User: The target is a GCN5-like N-acetyltransferase from Eubacteriales.

Target sequence: MLLKITELVDENSKKLMDIYRESNIDNIKHFYPKITDMEIGRRKVEKDYVNYLKNDFLTDSDRCCYVWEENGIWVSALRFYKIKDKLYYLEALETHPDYRKKGFAEKLICGVIDKLKSDGDFEIKSYTGKKNIASQMTHEKCGFKRIEERVFNYSINEYVENVINYIYSYEAH

Starting minibinder sequence: EDELTEEDKEVIAELVENEEAVEFYKQRSVLRKKYQAANGWLPKKDRKKLKKIRKKFQKRFGATDKQTDFFFDEMAKLEEQ

Predicted complex (target, then binder):
């Protein structure tokens, strides 16, 4: 089932960080290169990401996280925000490590798309790493098309380089 | 979107050849690689540093936001070649 998260309370912070566990571990080498203990490093990155979500990203009413919940378990998540009327941005798509290859990322994206279709025409922009084949396949299965524009990350107001840029477009009849 | 004027193109061309401007790009590049690895987020300390680098660059060179953005993008493209 699709959940919309507009604020992050402590209980939900843990569930969301369980989804992002692998990316948070990967970020130890980038944010805390001197920390060699994986659990200490993971917790520090996790605390930083929770801080970013609570105190930066989710402070804007046009921003949210979408989560796919399966039997009380948060299995896939993304960050989502409105850029302007009928134009949205999708980022940070990740599936809980223990629930991968079960189509939950696709369910999550399709769930968000179906929710938006009730409100008429829209576009969703997104990007993913050139080496992230799983994310590329999921976007394309959900109907996103590659485009050749520069990628702007609206969460930090900076351009992103070396990614594949995607768009999903819906026109109601 | 806004197209580059001929003046903008001249400013960007000069910045690309300016050693001091290139050094600002290098400082920024460290942080940009971090946030790309993190799917577009940074810890608070790094977000502040990224903003400070931009402000110092624009103060030093008098560059507009558009000129700054295109300069950094051009430098990133050249690095990838």
């Amino acid at each position: 089932m699709l959940l919309k998260i507009t604020e992050l309370v402590d209980e939900n912070s843990k569930k969301l960080m369980d989804i992002y566990r692998e990316s948070n571990i990967d970020n130890i080498k980038h944010f805390y290169p001197k920390i060699t203990d994986m659990e200490i490093g993971r917790r520090k990155v996790e605390k930083d990401y929770v801080n970013y979500l609570k105190n930066d990203f989710l402070t804007d009413s046009d921003r949210c996280c979408y989560v796919w919940e399966e039997n009380g378990i948060w299995v896939s998540a993304l960050r989502f925000y409105k850029i302007k009327d009928k134009l949205y941005y999708l980022e940070a798509l990740e599936t809980h490590p223990d629930y991968r290859k079960k189509g939950f990322a696709e369910k999550l994206i399709c769930g968000v798309i179906d929710k938006l279709k009730s409100d008429g025409d829209f576009e969703i922009k997104s990007y993913t790493g050139k080496k992230n084949i799983a994310s590329q396949m999921t976007h394309e299965k959900c109907g996103f098309k590659r485009i050749e524009e520069r990628v702007f990350n609206y969460s930090i107001n900076e351009y992103v380089e070396n990614v594949i840029n995607y768009i999903y477009s819906y026109e109601a009849h | 979107e806004d197209e580059l004027t001929e003046e903008d193109k001249e400013v960007i061309a000069e910045l690309v050849e300016n050693e001091e401007a290139v050094e600002f790009y290098k400082q920024r590049s460290v942080l940009r690689k971090k946030y790309q690895a993190a799917n577009g987020w940074l810890p608070k300390k790094d977000r502040k540093k990224l903003k400070k680098i931009r402000k110092k660059f624009q103060k030093r060179f008098g560059a507009t936001d558009k000129q700054t953005d295109f300069f950094f993008d051009e430098m990133a493209k050249l690095e990838e070649q």

All structures here are models, and the effects on binding are computed estimates that no experiment has tested. What does R47H do in the binder?

Reply: R47H leaves predicted binding about the same. In helix 3, binder Arg47 forms a salt bridge with target Asp56 and rests against target Ile156, whereas histidine only grazes Asp56. That salt bridge appears dispensable. The starting design remains the incumbent, the best so far and the basis for the next mutant.

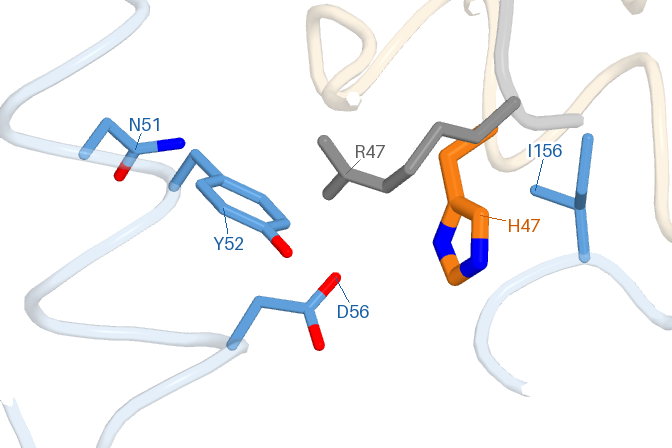
R47H near target Asp56 and Ile156, with the old side chain in gray, the new one in orange and target residues in blue. In every panel, a dashed line is a polar contact in that particular model; the text counts only contacts that most of the models share.

User: What about R28K?

Reply: R28K is neutral in the calculation and is not kept. Binder Arg28, in helix 2, pairs with target Glu158 and Glu161. Lysine preserves the positive charge but pairs only with Glu158, and binder Arg32 also loses its bridge to Glu161. Pairing with that glutamate seems to contribute little.

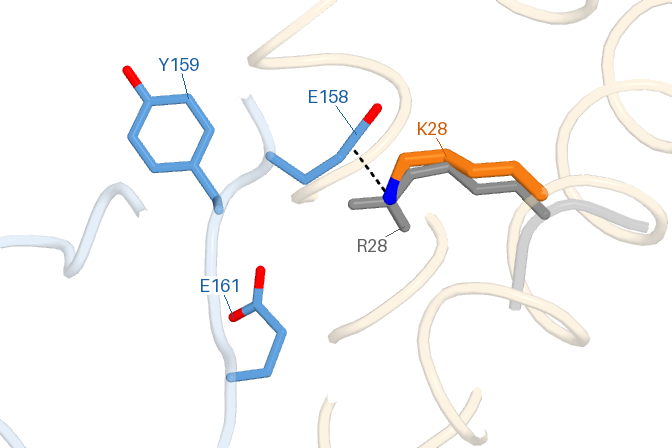
R28K beside target Glu158, Tyr159 and Glu161.

User: How does W41V fare?

Reply: W41V is predicted to weaken binding, so the incumbent stands. From the binder loop between helices 2 and 3, Trp41 reaches target Phe31, Val45, Asp48, Tyr49 and Tyr52. Valine makes no lasting contact, and the binder shifts position. It is probably too short to fill this largely aromatic patch.

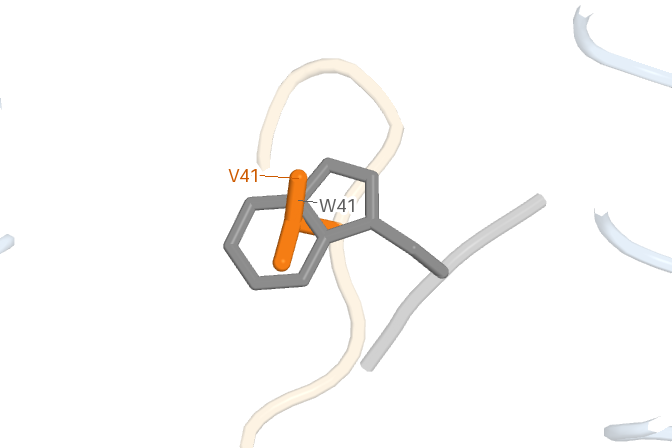
W41V, with the old binder superimposed on the new pose.

User: And Q36A?

Reply: Q36A makes no appreciable difference to predicted binding and is set aside. Binder Gln36, at the end of helix 2, touches target Val160 and hydrogen-bonds to the backbone of target Glu161. Alanine does neither, which suggests these interactions are worth little or are offset by a new contact between binder Arg32 and target Ile156.

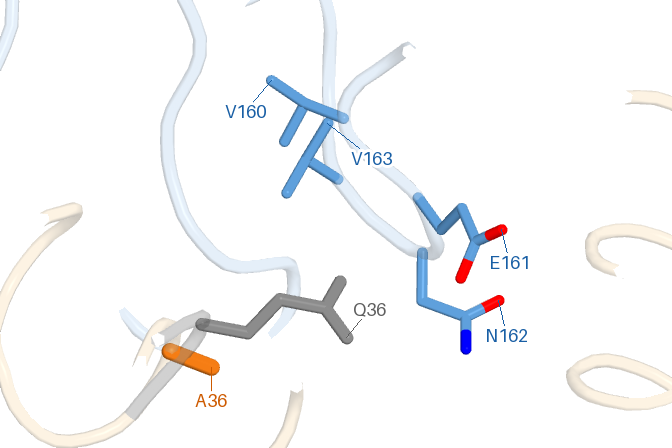
Q36A near target Val160, Glu161 and Asn162.

User: What happens with W41Y?

Reply: W41Y is favored by the calculation, and this mutant becomes the incumbent. Tyrosine retains target Phe31, Tyr49 and Tyr52 while giving up Val45 and Asp48. Nearby, binder Asn39 leaves target Ala92, meets target Tyr20 and Ser23, and hydrogen-bonds to target Asn24. The smaller ring may preserve the aromatic packing while letting the loop settle more comfortably.

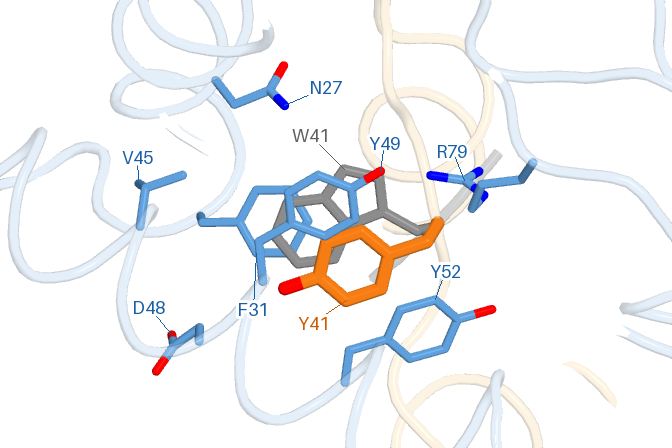
W41Y among target Phe31, Val45, Asp48, Tyr49 and Tyr52.

User: How does G40N/Y41W compare with that?

Reply: G40N/Y41W is predicted to weaken binding greatly, and neither replacement is kept. Binder Asn40 retains glycine's backbone hydrogen bond to target Arg79 and adds a hydrogen bond to target Tyr127. Tryptophan regains target Asp48, but binder Asn39 loses target Tyr20 and Ser23. Restoring tryptophan undoes a favored change, and the size of the drop suggests a further cost from losing glycine, which allows backbone shapes that other residues find difficult. G40N is not examined alone, however.

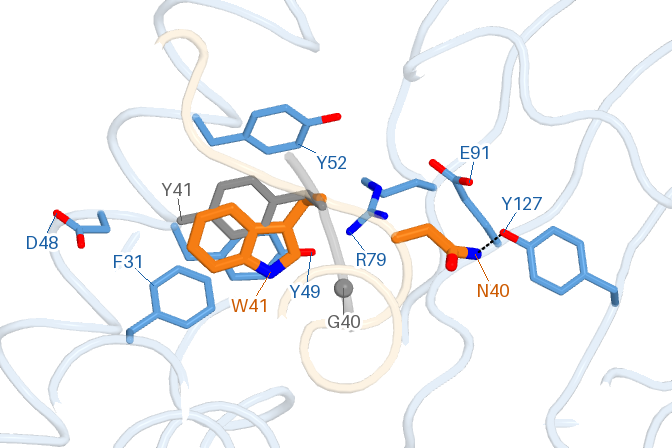
G40N/Y41W with target Phe31, Tyr49, Tyr52, Arg79 and Tyr127.

User: What is the effect of R32M?

Reply: With R32M, predicted binding is essentially unchanged, so the incumbent keeps arginine. This helix 2 position trades a salt bridge to target Glu161 for contacts with target Ile156, Glu158 and Val160. Packing by the flexible, nonpolar methionine plausibly makes up for the lost charge pair.

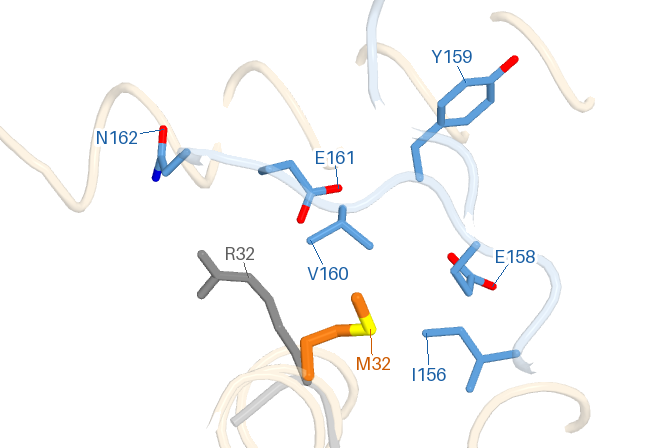
R32M beside target Ile156, Glu158, Val160 and Glu161.

User: And L42H?

Reply: The calculation disfavors L42H, and leucine stays. Both side chains touch target Ile156 from the binder loop, but the more polar histidine is probably a poorer partner for it. Neighboring contacts also slip: binder Tyr35 loses target Ile156, and binder Pro43 loses target Phe31, although Tyr35 now reaches that ring.

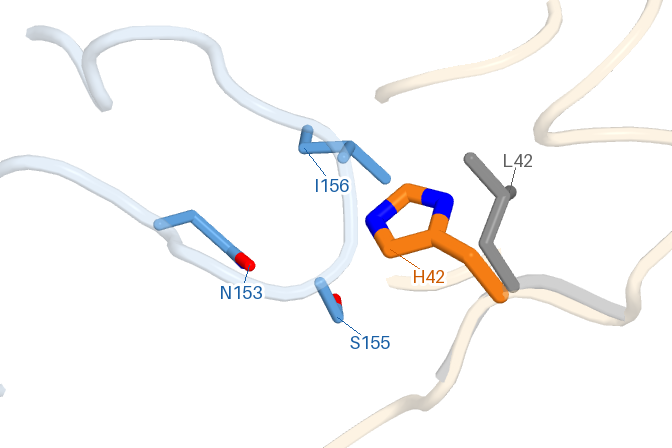
L42H near target Asn153, Ser155 and Ile156.

User: What does Y35W do?

Reply: Y35W is expected to weaken binding and is dropped. In binder helix 2, tryptophan keeps tyrosine's contacts with target Ile156 and Val160 and adds Asn153. Binder Ala37 and Ala38 gain contacts, while binder Asn39 loses hydrogen bonds to target Asn24 and Asn27. The bulkier ring may fit less well, but the contacts alone do not settle the cause.

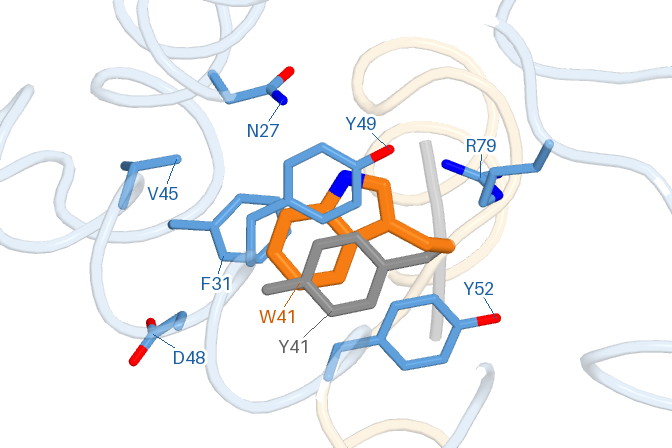
Y35W with target Asn153, Ile156 and Val160.

User: How about R32M/Y35F?

Reply: R32M/Y35F is predicted to strengthen binding, and both replacements join W41Y in the incumbent. Binder Met32 again exchanges the bridge to target Glu161 for packing against Ile156, Glu158 and Val160. Binder Phe35 keeps target Ile156, gains Asn153 and releases Val160. Two nonpolar side chains may suit the surface around Ile156.

Since R32M alone is neutral, the gain could come from Y35F or from the combination. Binder Asn39 loses contacts here too, so such losses are unlikely to be the whole explanation for Y35W.

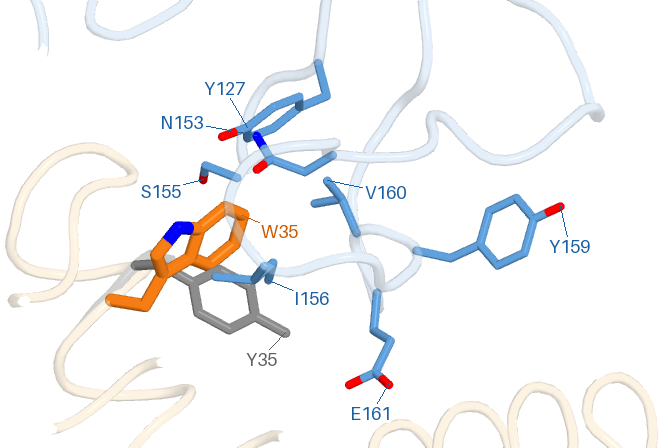
Y35W with target Tyr127, Ser155 and Tyr159.



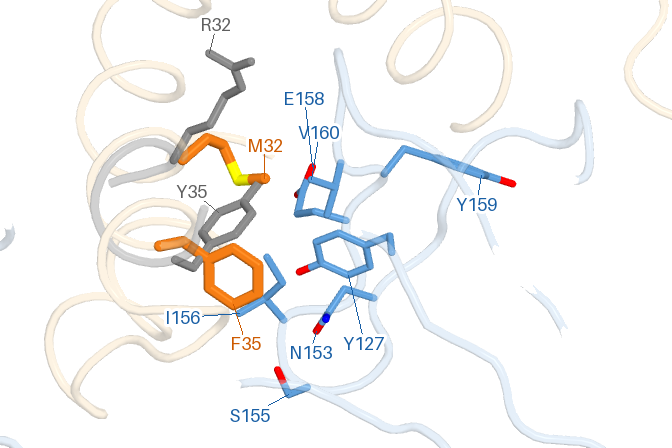
R32M/Y35F beside target Asn153, Ile156, Glu158 and Val160.

User: What comes of F70L?

Reply: F70L is about level with the incumbent in predicted binding and is not adopted. Binder Phe70, in helix 4, lies against target Arg150, which leucine scarcely reaches. Binder Asp2 also loses its salt bridge to that arginine, suggesting that little depends on this spot.

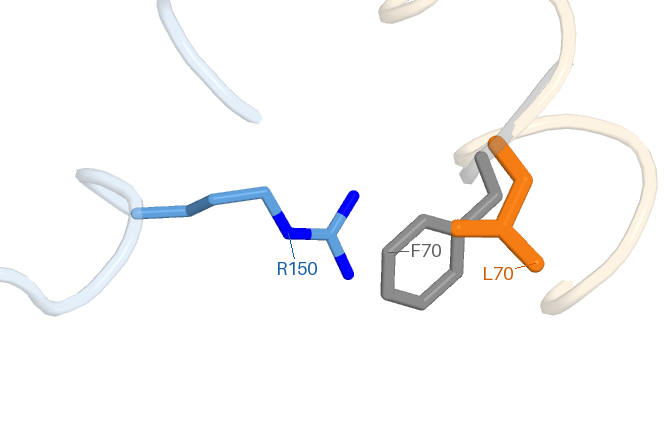
F70L next to target Arg150.

User: And A38G?

Reply: The calculation favors A38G, which is carried into the incumbent. Binder Ala38 touches target Phe31, whereas glycine makes a backbone hydrogen bond to target Asp26. Binder Asn39 regains target Tyr20 and hydrogen bonds to target Asn24 and Asn27, while binder Ala37 loses its backbone bond to Asn27. Glycine's flexibility probably helps the loop align with these polar groups.

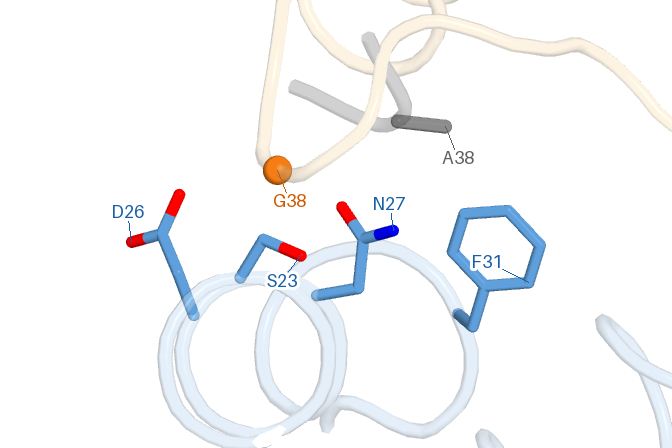
A38G near target Ser23, Asp26, Asn27 and Phe31.

User: What does D73K change?

Reply: D73K has little effect on predicted binding, so aspartate remains. Binder Asp73, in helix 4, only brushes target Glu161. Lysine contacts both Glu161 and target Arg150, but brings its positive charge close to the arginine's. Added packing may be canceled by that repulsion and by losses elsewhere, including the bridge from binder Arg28 to Glu161.

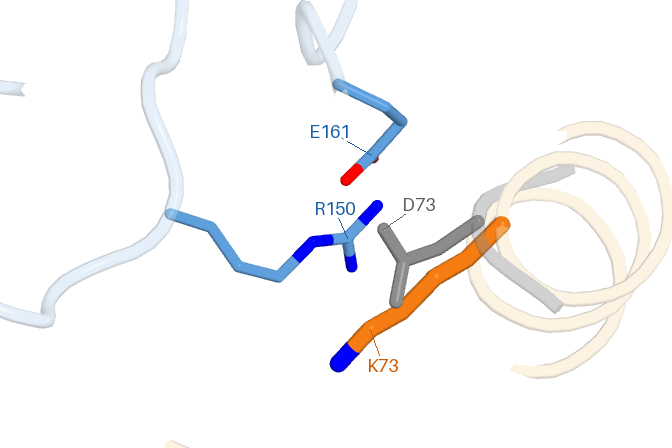
D73K with target Arg150 and Glu161.

User: How does Y41S fare?

Reply: Y41S is strongly disfavored by the calculation, and the incumbent holds. Binder Tyr41 nestles against target Phe31, Tyr49 and Tyr52 and hydrogen-bonds to the Tyr49 backbone. Serine sustains none of this. The binder shifts, and its Gly38 and Asn39 lose hydrogen bonds to target Asp26 and Asn24. Together with the valine mutant, this suggests that an aromatic ring here anchors the loop.

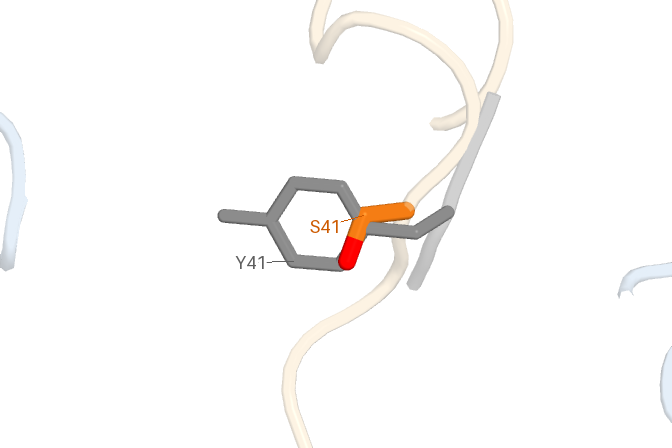
Y41S, with the old binder superimposed on the new pose.

User: What about L50R?

Reply: L50R is predicted to weaken binding by a wide margin and is discarded. Binder Leu50, in helix 3, sits against target Ile156 and Glu158. Arginine forms a salt bridge with Glu158 and a hydrogen bond to the Ile156 backbone, which look helpful and do not explain the drop. Losing nonpolar packing against Ile156 and drawing a charge out of water may cost more than these bonds return.

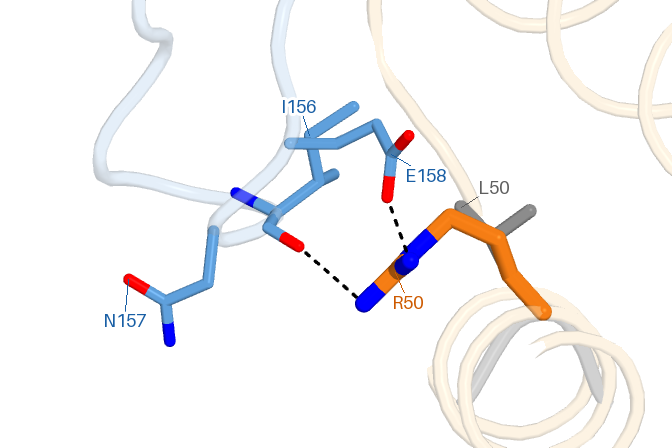
L50R beside target Ile156, Asn157 and Glu158.

User: And R54M?

Reply: R54M is disfavored by the calculation, so arginine stays. Binder Arg54, also in helix 3, forms a salt bridge with target Glu158, while uncharged methionine makes only glancing contact. Unlike at binder position 32, methionine seems to find no packing to replace the charge pair.

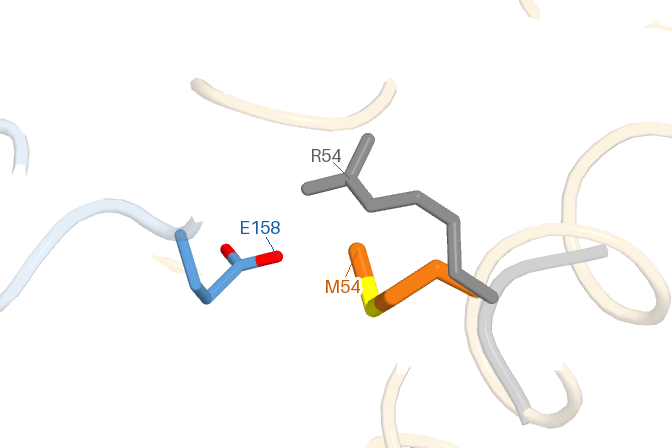
R54M next to target Glu158.

User: Which design is best overall?

Reply: The incumbent carrying R32M/Y35F/A38G/W41Y ranks highest. It is predicted to bind far better than the starting design, and its interface is modeled with confidence.

Final sequence: EDELTEEDKEVIAELVENEEAVEFYKQRSVLMKKFQAGNGYLPKKDRKKLKKIRKKFQKRFGATDKQTDFFFDEMAKLEEQ

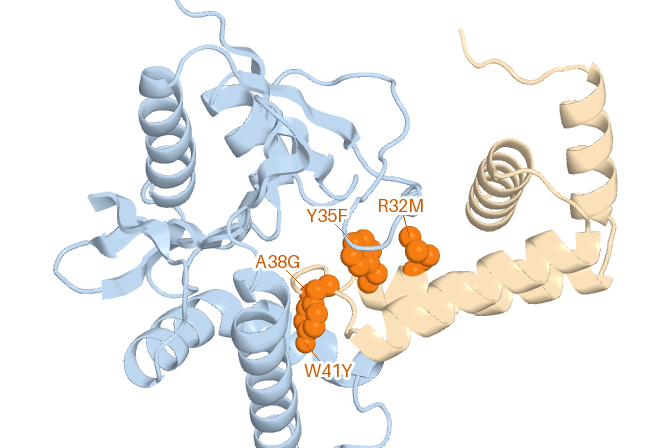
The whole final complex, with the target in pale blue, the binder in pale orange and side chains that differ from the start as orange spheres.

User: What does this target want from a binder?

Reply: The predictions favor a loop with an aromatic anchor at binder position 41, preferably tyrosine over tryptophan, against target Phe31, Tyr49 and Tyr52. They favor glycine at binder position 38 and probably at 40, flanking an Asn39 that hydrogen-bonds to target Ser23, Asn24 and Asn27.

Around target Ile156 they favor nonpolar binder side chains of moderate size: Leu42, Leu50 and the pair Met32 and Phe35. A positive charge at binder position 54 suits target Glu158. Binder positions 28, 36, 47, 70 and 73 each tolerate the single replacement examined, without gain.

The calculations argue against a small residue at binder position 41, tryptophan at 35, histidine at 42, arginine at 50 and removal of the charge at 54. Extra contacts alone do not ensure stronger predicted binding, as the disfavored Y35W and L50R both add some.